Nanobody substitutions against flagellar FliJ

The target was the flagellar FliJ protein of a Myxococcales bacterium.

Target sequence: MKRFRFRLSALLQVKTRNRQEAEQAFAACQRELLAGLDALGRLDERLQKGFTVHDPQMQRTEEAYLGRLRVQRQDQAQKVAQLQKQLQQASGAMMQAKREEESVLSLRDKAQEQWRRDALKEAQSTLDDMGYRAGI

Starting nanobody, numbered sequentially along the chain: DVQLVESGGGLVQPGGSLRLSCAASESISSIDTMAWYRQGPGEQRELVAVILSSGSTYYADSVKGRFTISRDNAKNMVYLLMSNLRPEDTAVYYCNRLGEEPWGQGTQVTVSS

In silico complex, binder last:
Amino acid sequence: MKRFRFRLSALLQVKTRNRQEAEQAFAACQRELLAGLDALGRLDERLQKGFTVHDPQMQRTEEAYLGRLRVQRQDQAQKVAQLQKQLQQASGAMMQAKREEESVLSLRDKAQEQWRRDALKEAQSTLDDMGYRAGI
Amino acid sequence: DVQLVESGGGLVQPGGSLRLSCAASESISSIDTMAWYRQGPGEQRELVAVILSSGSTYYADSVKGRFTISRDNAKNMVYLLMSNLRPEDTAVYYCNRLGEEPWGQGTQVTVSS
């Protein structure tokens, strides 16, 4: 007759929302890291190509261009390293949120099992009472 | 979710080669990013190589030119071909979807004379 009611359901909703938000933040960090890696790869391709035409009159311009690309490549590599650190932090936060949600889910499972056992005890007691009345 | 199992590690001399394998429990054709990481003794886990579903790759500067990542979507495999190995490459190597938990047990690579 009574249905199962979990007394910490509001806490579970909060923990589930926190896990979902942490998962979304982790996915966003992954996308940023992938974009950063793509940018780094494009800079490496340009540096590998260099200039296709070597003109003595343009030598200083070529050296300045490659120098600027090397600086940009170094800056992009630092951004990638920073993004990798951010992803590691987001991964840790996501796992913590998952553990917290699982902890409350475990309490719900235990409460639900206890409720089921109590319902079975009540059903058995009702049958025993009916047997006594019938015997009389 | 997708379970990833690393294999192919071992003991190798400096200058040697190894090919690491990563077997996925599910199809990887829809998975955009597969990566290899490594963790040396007392060190943080570091990204070594990435391969996208497009076939685009990235390598850490420390391994560029020596390591090659590849994927075989039909076999649900990701590989890391390591050449010209150095003692500094000694680490446990992990296959992963770019930082996703949980991590596998990894495969040990030891480069020693």
């Amino acid at each position: 007759m009574k249905r199962f009611r979990f007394r910490l359901s509001a806490l579970l909703q909060v923990k589930t929302r926190n896990r979902q938000e942490a998962e979304q933040a982790f996915a966003a960090c992954q996308r940023e890291l992938l974009a950063g890696l793509d940018a780094l790869g494009r800079l490496d391709e340009r540096l590998q190509k260099g200039f296709t035409v070597h003109d003595p009159q343009m030598q200083r311009t070529e050296e300045a261009y490659l120098g600027r690309l090397r600086v940009q490549r170094q800056d992009q590599a630092q951004k990638v390293a920073q993004l990798q650190k951010q992803l590691q932090q987001a991964s840790g936060a996501m796992m913590q949120a998952k553990r917290e949600e699982e902890s409350v889910l475990s309490l719900r499972d235990k409460a639900q099992e206890q409720w089921r056992r109590d319902a079975l005890k009540e059903a058995q007691s009702t049958l025993d009472d009916m047997g006594y009345r019938a015997g009389i | 979710d997708v379970q990833l199992v690393e294999s192919g590690g071992g003991l190798v001399q400096p200058g040697g080669s190894l090919r690491l394998s990563c077997a996925a429990s599910e199809s990887i054709s829809s998975i955009d990013t597969m990566a290899w990481y490594r963790q040396g003794p007392g060190e943080q886990r570091e990204l070594v190589a990435v391969i996208l579903s497009s076939g685009s790759t990235y390598y850490a500067d420390s391994v560029k030119g020596r390591f090659t990542i590849s994927r075989d979507n039909a076999k649900n495999m990701v590989y890391l071909l390591m050449s010209n190995l150095r003692p500094e490459d000694t680490a446990v190597y992990y296959c992963n979807r770019l930082g996703e938990e949980p991590w596998g047990q990894g495969t040990q690579v030891t480069v020693s004379s």

All structures were computed, and every outcome reflects a prediction model's score for the interface rather than a measurement of binding.

1. Tyr58 to Asn in CDR2, combined with Glu101 to Asp in CDR3, was far inferior by the score to the starting design, the initial reference. Tyr58 had packed against target Leu37, and Glu101 against target Met95. Shorter polar side chains offer less surface to such hydrophobic partners, but the variant could not be placed reliably, and neither substitution could be blamed alone.

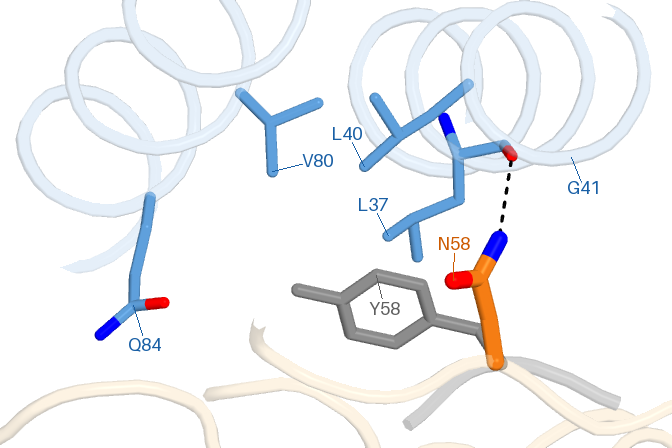
Tyr58 to Asn near target Leu37, Leu40 and Gln84, with the old side chain gray, the new one orange and target residues blue. Only one of the repeated predictions is pictured each time, with dashes for its possible hydrogen bonds; some don't hold up in repeat predictions, and the text doesn't count them.

2. Val50 to Asp, in CDR2, also scored far below the reference. The valine had only grazed target Leu37, and the variant had no dependable pose. A carboxylate beside a leucine may lose water without gaining a polar partner.

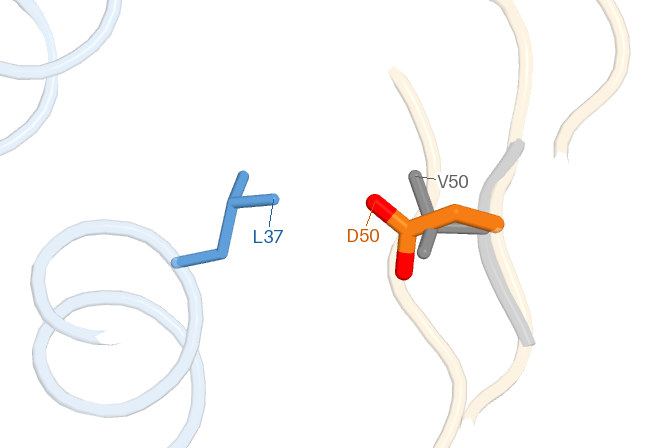
Val50 to Asp beside target Leu37, with the variant laid onto the reference pose.

3. Leu52 to Lys with Tyr58 to Ile, both in CDR2, was inferior by the score. The lysine traded a marginal contact with target Leu34 for a salt bridge to target Asp38, while the isoleucine still packed against target Leu37. A new charge pair was thus insufficient to improve this combination.

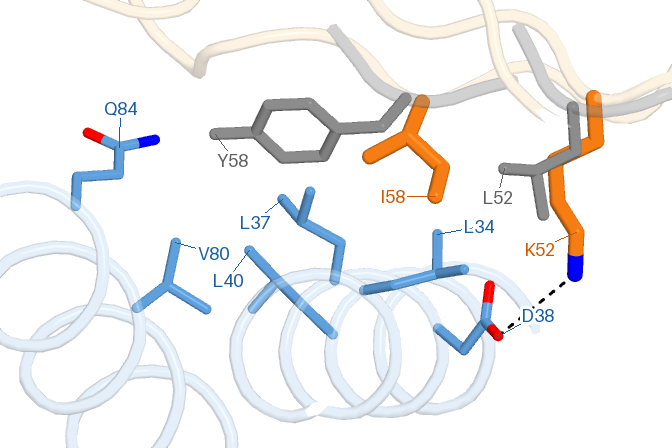
Leu52 to Lys and Tyr58 to Ile near target Leu34, Leu37 and Asp38.

4. Tyr58 to Met produced a far inferior score. Where tyrosine had rested on target Leu37, the model now found no convincing arrangement of the complex. Methionine is nonpolar and flexible, so hydrophobicity alone apparently did not satisfy this position.

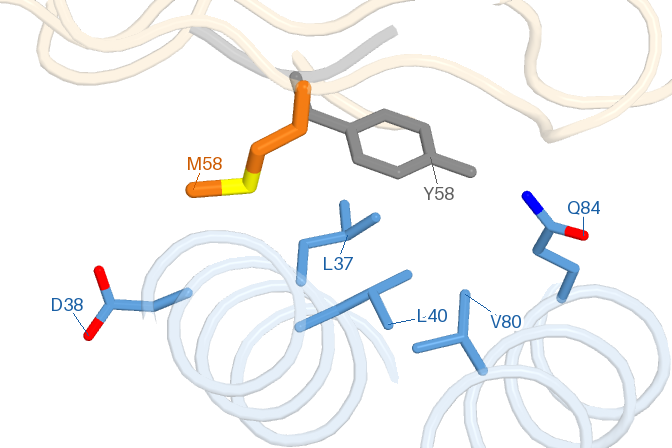
Tyr58 to Met near target Leu37, Asp38 and Leu40.

5. Glu100 to Met, in CDR3, was superior by the score and became the reference. The glutamate had packed against target Phe26; methionine kept that contact and also reached target Met94. An uncharged, pliable side chain probably suited these two hydrophobic residues better than a carboxylate did.

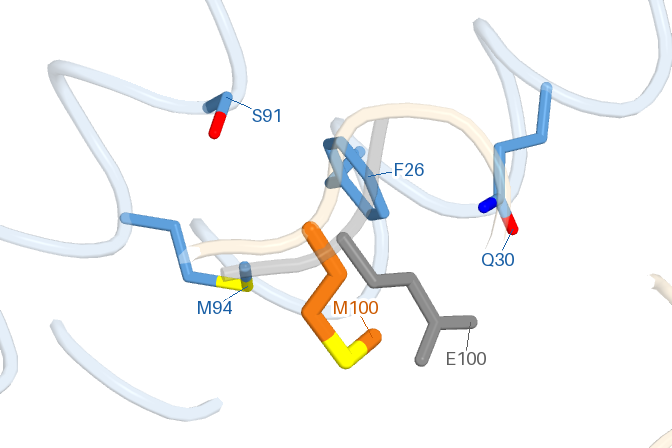
Glu100 to Met near target Phe26 and Met94.

6. Gly99 to Phe, in CDR3, proved inferior to the new reference. Glycine's backbone hydrogen bond to target Ser91 survived, and the ring added packing against target Leu87, Gln88 and Ser91. These contacts did not explain the decline, which showed that touching more of the target need not raise the score.

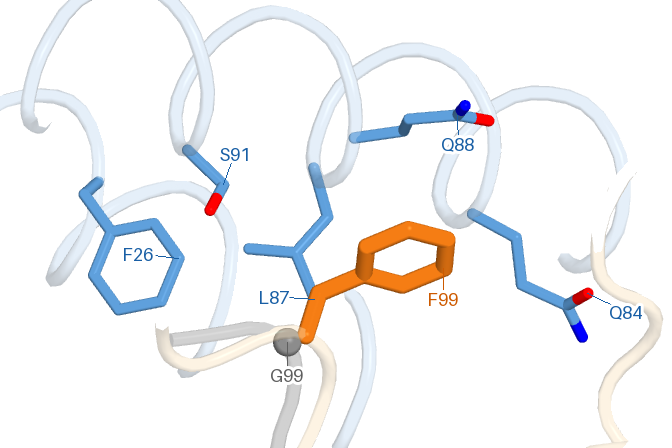
Gly99 to Phe near target Leu87, Gln88 and Ser91.

7. Leu52 to Tyr together with Met100 to Ile was far inferior by the score. In the reference, Leu52 lay against target Leu34, and Met100 against target Phe26 and Met94. The variant had no reliable pose. Either the bulkier ring or the stiffer, branched isoleucine might have fitted poorly, but their effects were not separated.

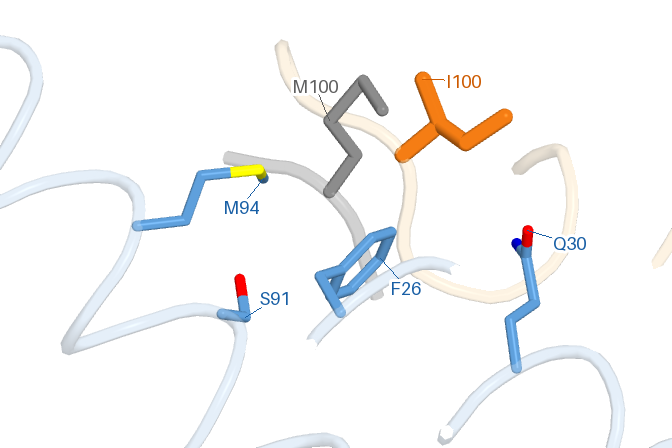
Met100 to Ile near target Phe26 and Met94.

8. Tyr58 to Val with Gly99 to Phe scored about level with the reference, which was retained. Valine touched target Leu40 as well as Leu37, and phenylalanine packed on target Leu87, Gln88 and Ser91 without the backbone hydrogen bond. Elsewhere, binder Val50, Leu52 and Ser56 gained contacts with target Leu37, Asp38 and Glu45, respectively, while binder Leu98 lost target Leu33. The gains and losses may have balanced.

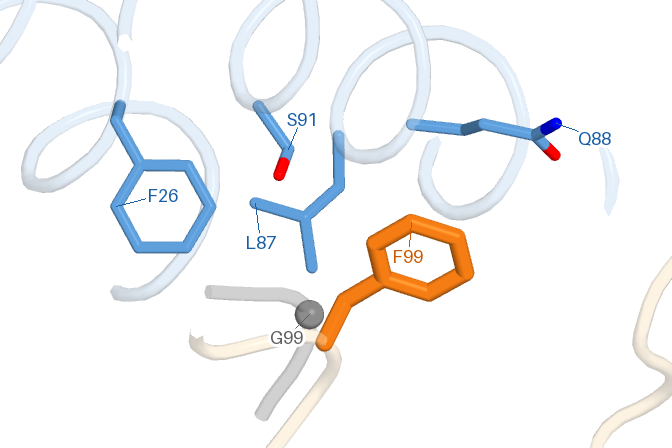
Gly99 to Phe near target Leu87, Gln88 and Ser91.

9. Tyr58 to Ile, this time alone, gave a far inferior score. Isoleucine preserved the packing against target Leu37, but binder Gly99 lost its backbone hydrogen bond to target Ser91. This suggested that a CDR2 substitution could shift how CDR3 sat, although the lost bond did not by itself account for so large a decline.

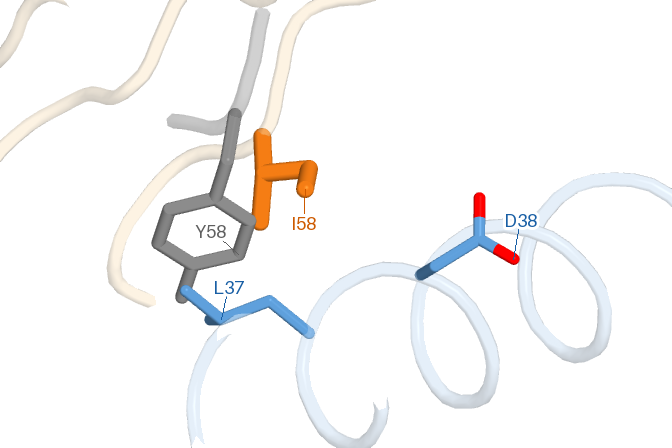
Tyr58 to Ile near target Leu37 and Asp38.

10. Tyr58 to Val on its own was inferior by the score. Valine again extended the contact from target Leu37 to Leu40, and binder Val50 also settled against Leu37. The contacts left the result unexplained. Both substitutions of variant 8 had now lowered the score singly, although together they had not, so their effects were not additive.

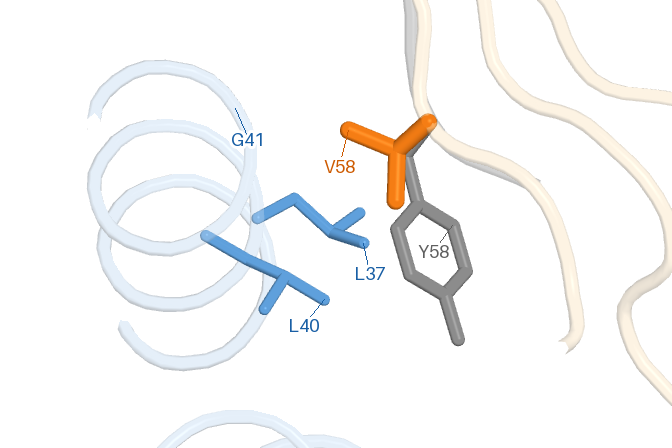
Tyr58 to Val near target Leu37, Leu40 and Gly41, with the reference laid onto the variant's pose.

11. Tyr58 to Asn, without a second substitution, was likewise inferior. Asparagine remained against target Leu37, but its small polar amide was presumably a poorer partner for leucine than the aromatic ring had been. The reference still differed from the starting design only by Met100.

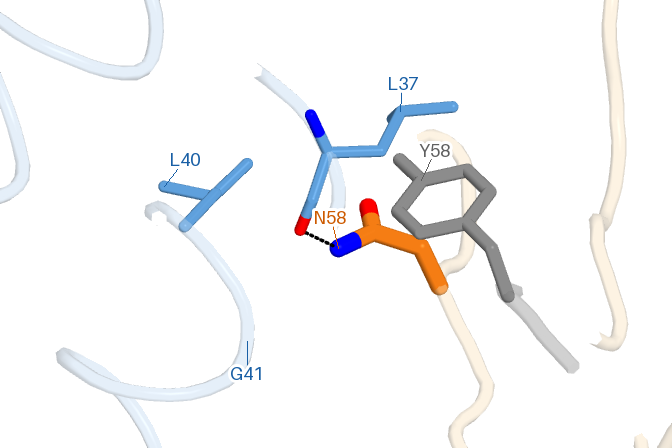
Tyr58 to Asn near target Leu37, Leu40 and Gly41.

12. Ser56 to Arg in CDR2, paired with Glu101 to Pro in CDR3, was superior by the score, and both were carried into the reference. Serine had made no consistent contact, whereas the long, positive arginine formed a salt bridge with target Asp38. Proline kept the glutamate's contact with target Met95 and added Met94, setting a nonpolar ring against the two methionines. Either substitution, or both, could have supplied the gain.

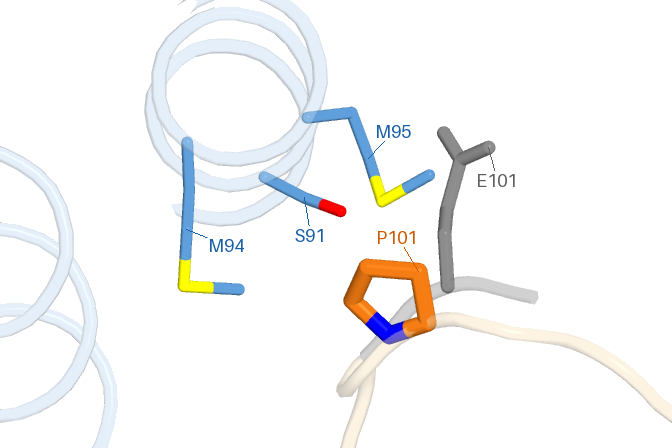
Glu101 to Pro near target Ser91, Met94 and Met95.

13. Leu98 to Trp, in CDR3, fell far below this reference by the score. Tryptophan kept the backbone hydrogen bond to target Gln30 and the packing on target Leu33 and Leu34, and also reached Leu37. Binder Leu52 gained contact with target Leu34, but binder Arg97 lost its own backbone bond to Gln30. The large ring may have nudged the loop out of position.

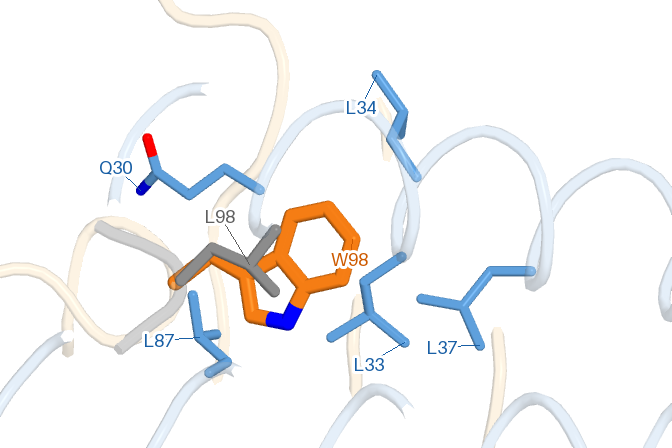
Leu98 to Trp near target Gln30, Leu33, Leu34 and Leu37.

14. Thr33 to Phe in CDR1 with Leu98 to His was far inferior by the score. Thr33 had only brushed target Leu34, while Leu98 had packed against target Leu33 and Leu34 and bonded to Gln30 through its backbone. No trustworthy pose emerged. Two rings, one of them polar, may have crowded this leucine patch, though their separate effects were unknown.

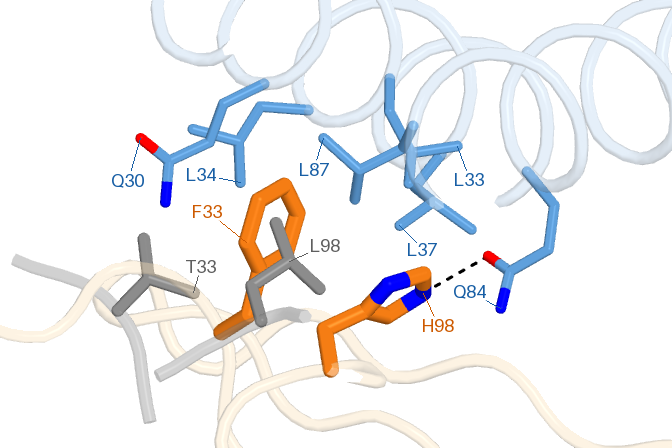
Thr33 to Phe and Leu98 to His near target Gln30, Leu33 and Leu34.

15. Arg97 to Gln with Leu98 to Glu, both in CDR3, also gave a far inferior score. Both original residues had formed backbone hydrogen bonds to target Gln30, and the variant could not be positioned with confidence. A negative charge against target Leu33 and Leu34 was a plausible cause, but removal of the arginine might also have mattered.

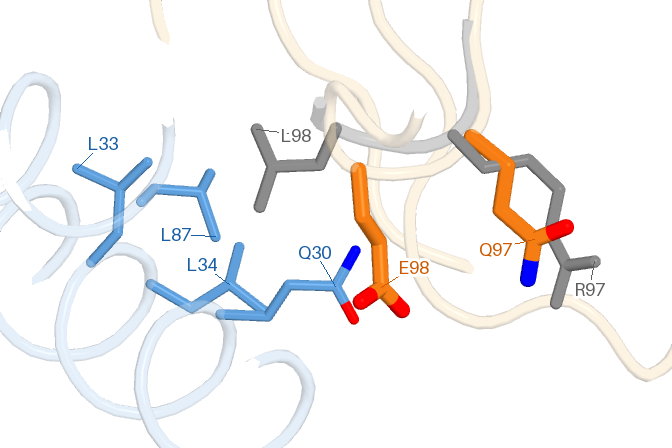
Arg97 to Gln and Leu98 to Glu near target Gln30, Leu33 and Leu34, with the variant laid onto the reference pose.

16. Tyr58 to Val, now made in the presence of Arg56 and Pro101, was superior by the score and became the reference. Valine packed on target Leu37 and Leu40, while binder Thr33, Val50 and Leu52 gained packing on target Leu34, Leu37 and Asp38, respectively. Binder Gly99 lost its bond to target Ser91. The same substitution had been inferior in variant 10, so its value depended on the background; perhaps the smaller side chain let CDR2 settle closer in a way that paid off with Arg56 or Pro101 in place.

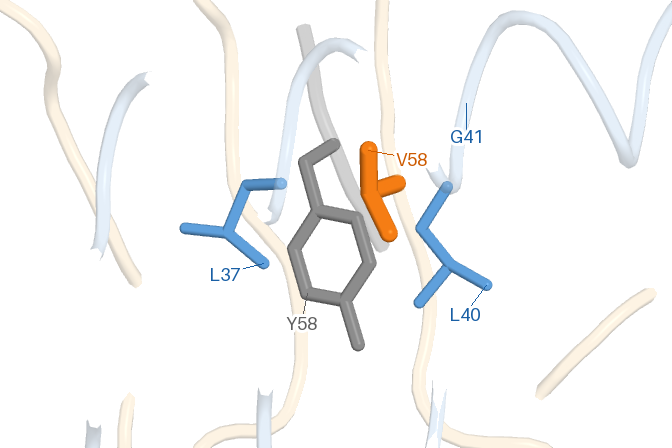
Tyr58 to Val near target Leu37, Leu40 and Gly41.

Variant 16 was the best design overall, with a confidently predicted interface and a score far superior to that of the start. It carried Ser56 to Arg, Tyr58 to Val, Glu100 to Met and Glu101 to Pro.

Final sequence: DVQLVESGGGLVQPGGSLRLSCAASESISSIDTMAWYRQGPGEQRELVAVILSSGRTVYADSVKGRFTISRDNAKNMVYLLMSNLRPEDTAVYYCNRLGMPPWGQGTQVTVSS

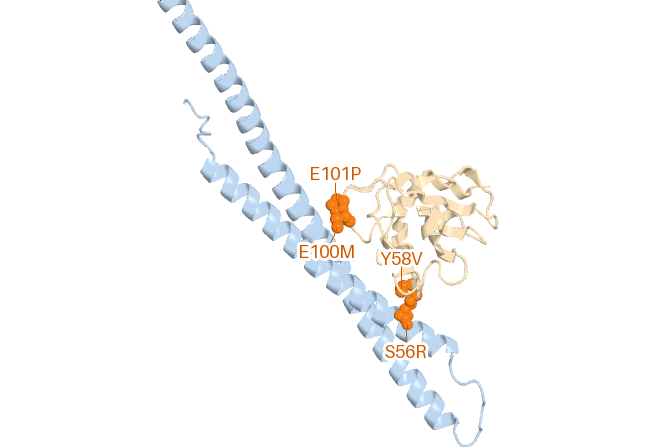
The final complex, with the target pale blue, the binder pale orange and the side chains that differ from the start as orange spheres.

The predictions favored nonpolar side chains of modest size against the target's helical leucines. Binder Leu98 covered target Leu33, Leu34 and Leu37, and the backbones of binder Arg97 and Leu98 bonded to target Gln30. Binder Val50 and Val58 also met target Leu37, with Val58 reaching Leu40, although valine surpassed tyrosine only once Arg56 and Pro101 were present. Target Phe26, Met94 and Met95 formed a second hydrophobic patch, where methionine was preferred to glutamate at binder position 100 and proline served at 101.

Around these patches, the favored design paired opposite charges. Binder Arg56 bridged target Asp38 and Glu45 despite lying near target Arg42. In the framework, Asp61 paired with target Arg73, Lys64 paired with target Asp44, and Leu47 packed on target Gln84, though these three positions were never varied.

The predictions argued against aspartate at binder position 50, tryptophan at 98, and methionine, isoleucine or asparagine at 58. Phenylalanine at 99 brought no gain, and histidine or glutamate at 98 fared poorly in the pairs tested. Extra contacts alone did not guarantee better predicted binding, and a substitution rejected in one background could be favored in another.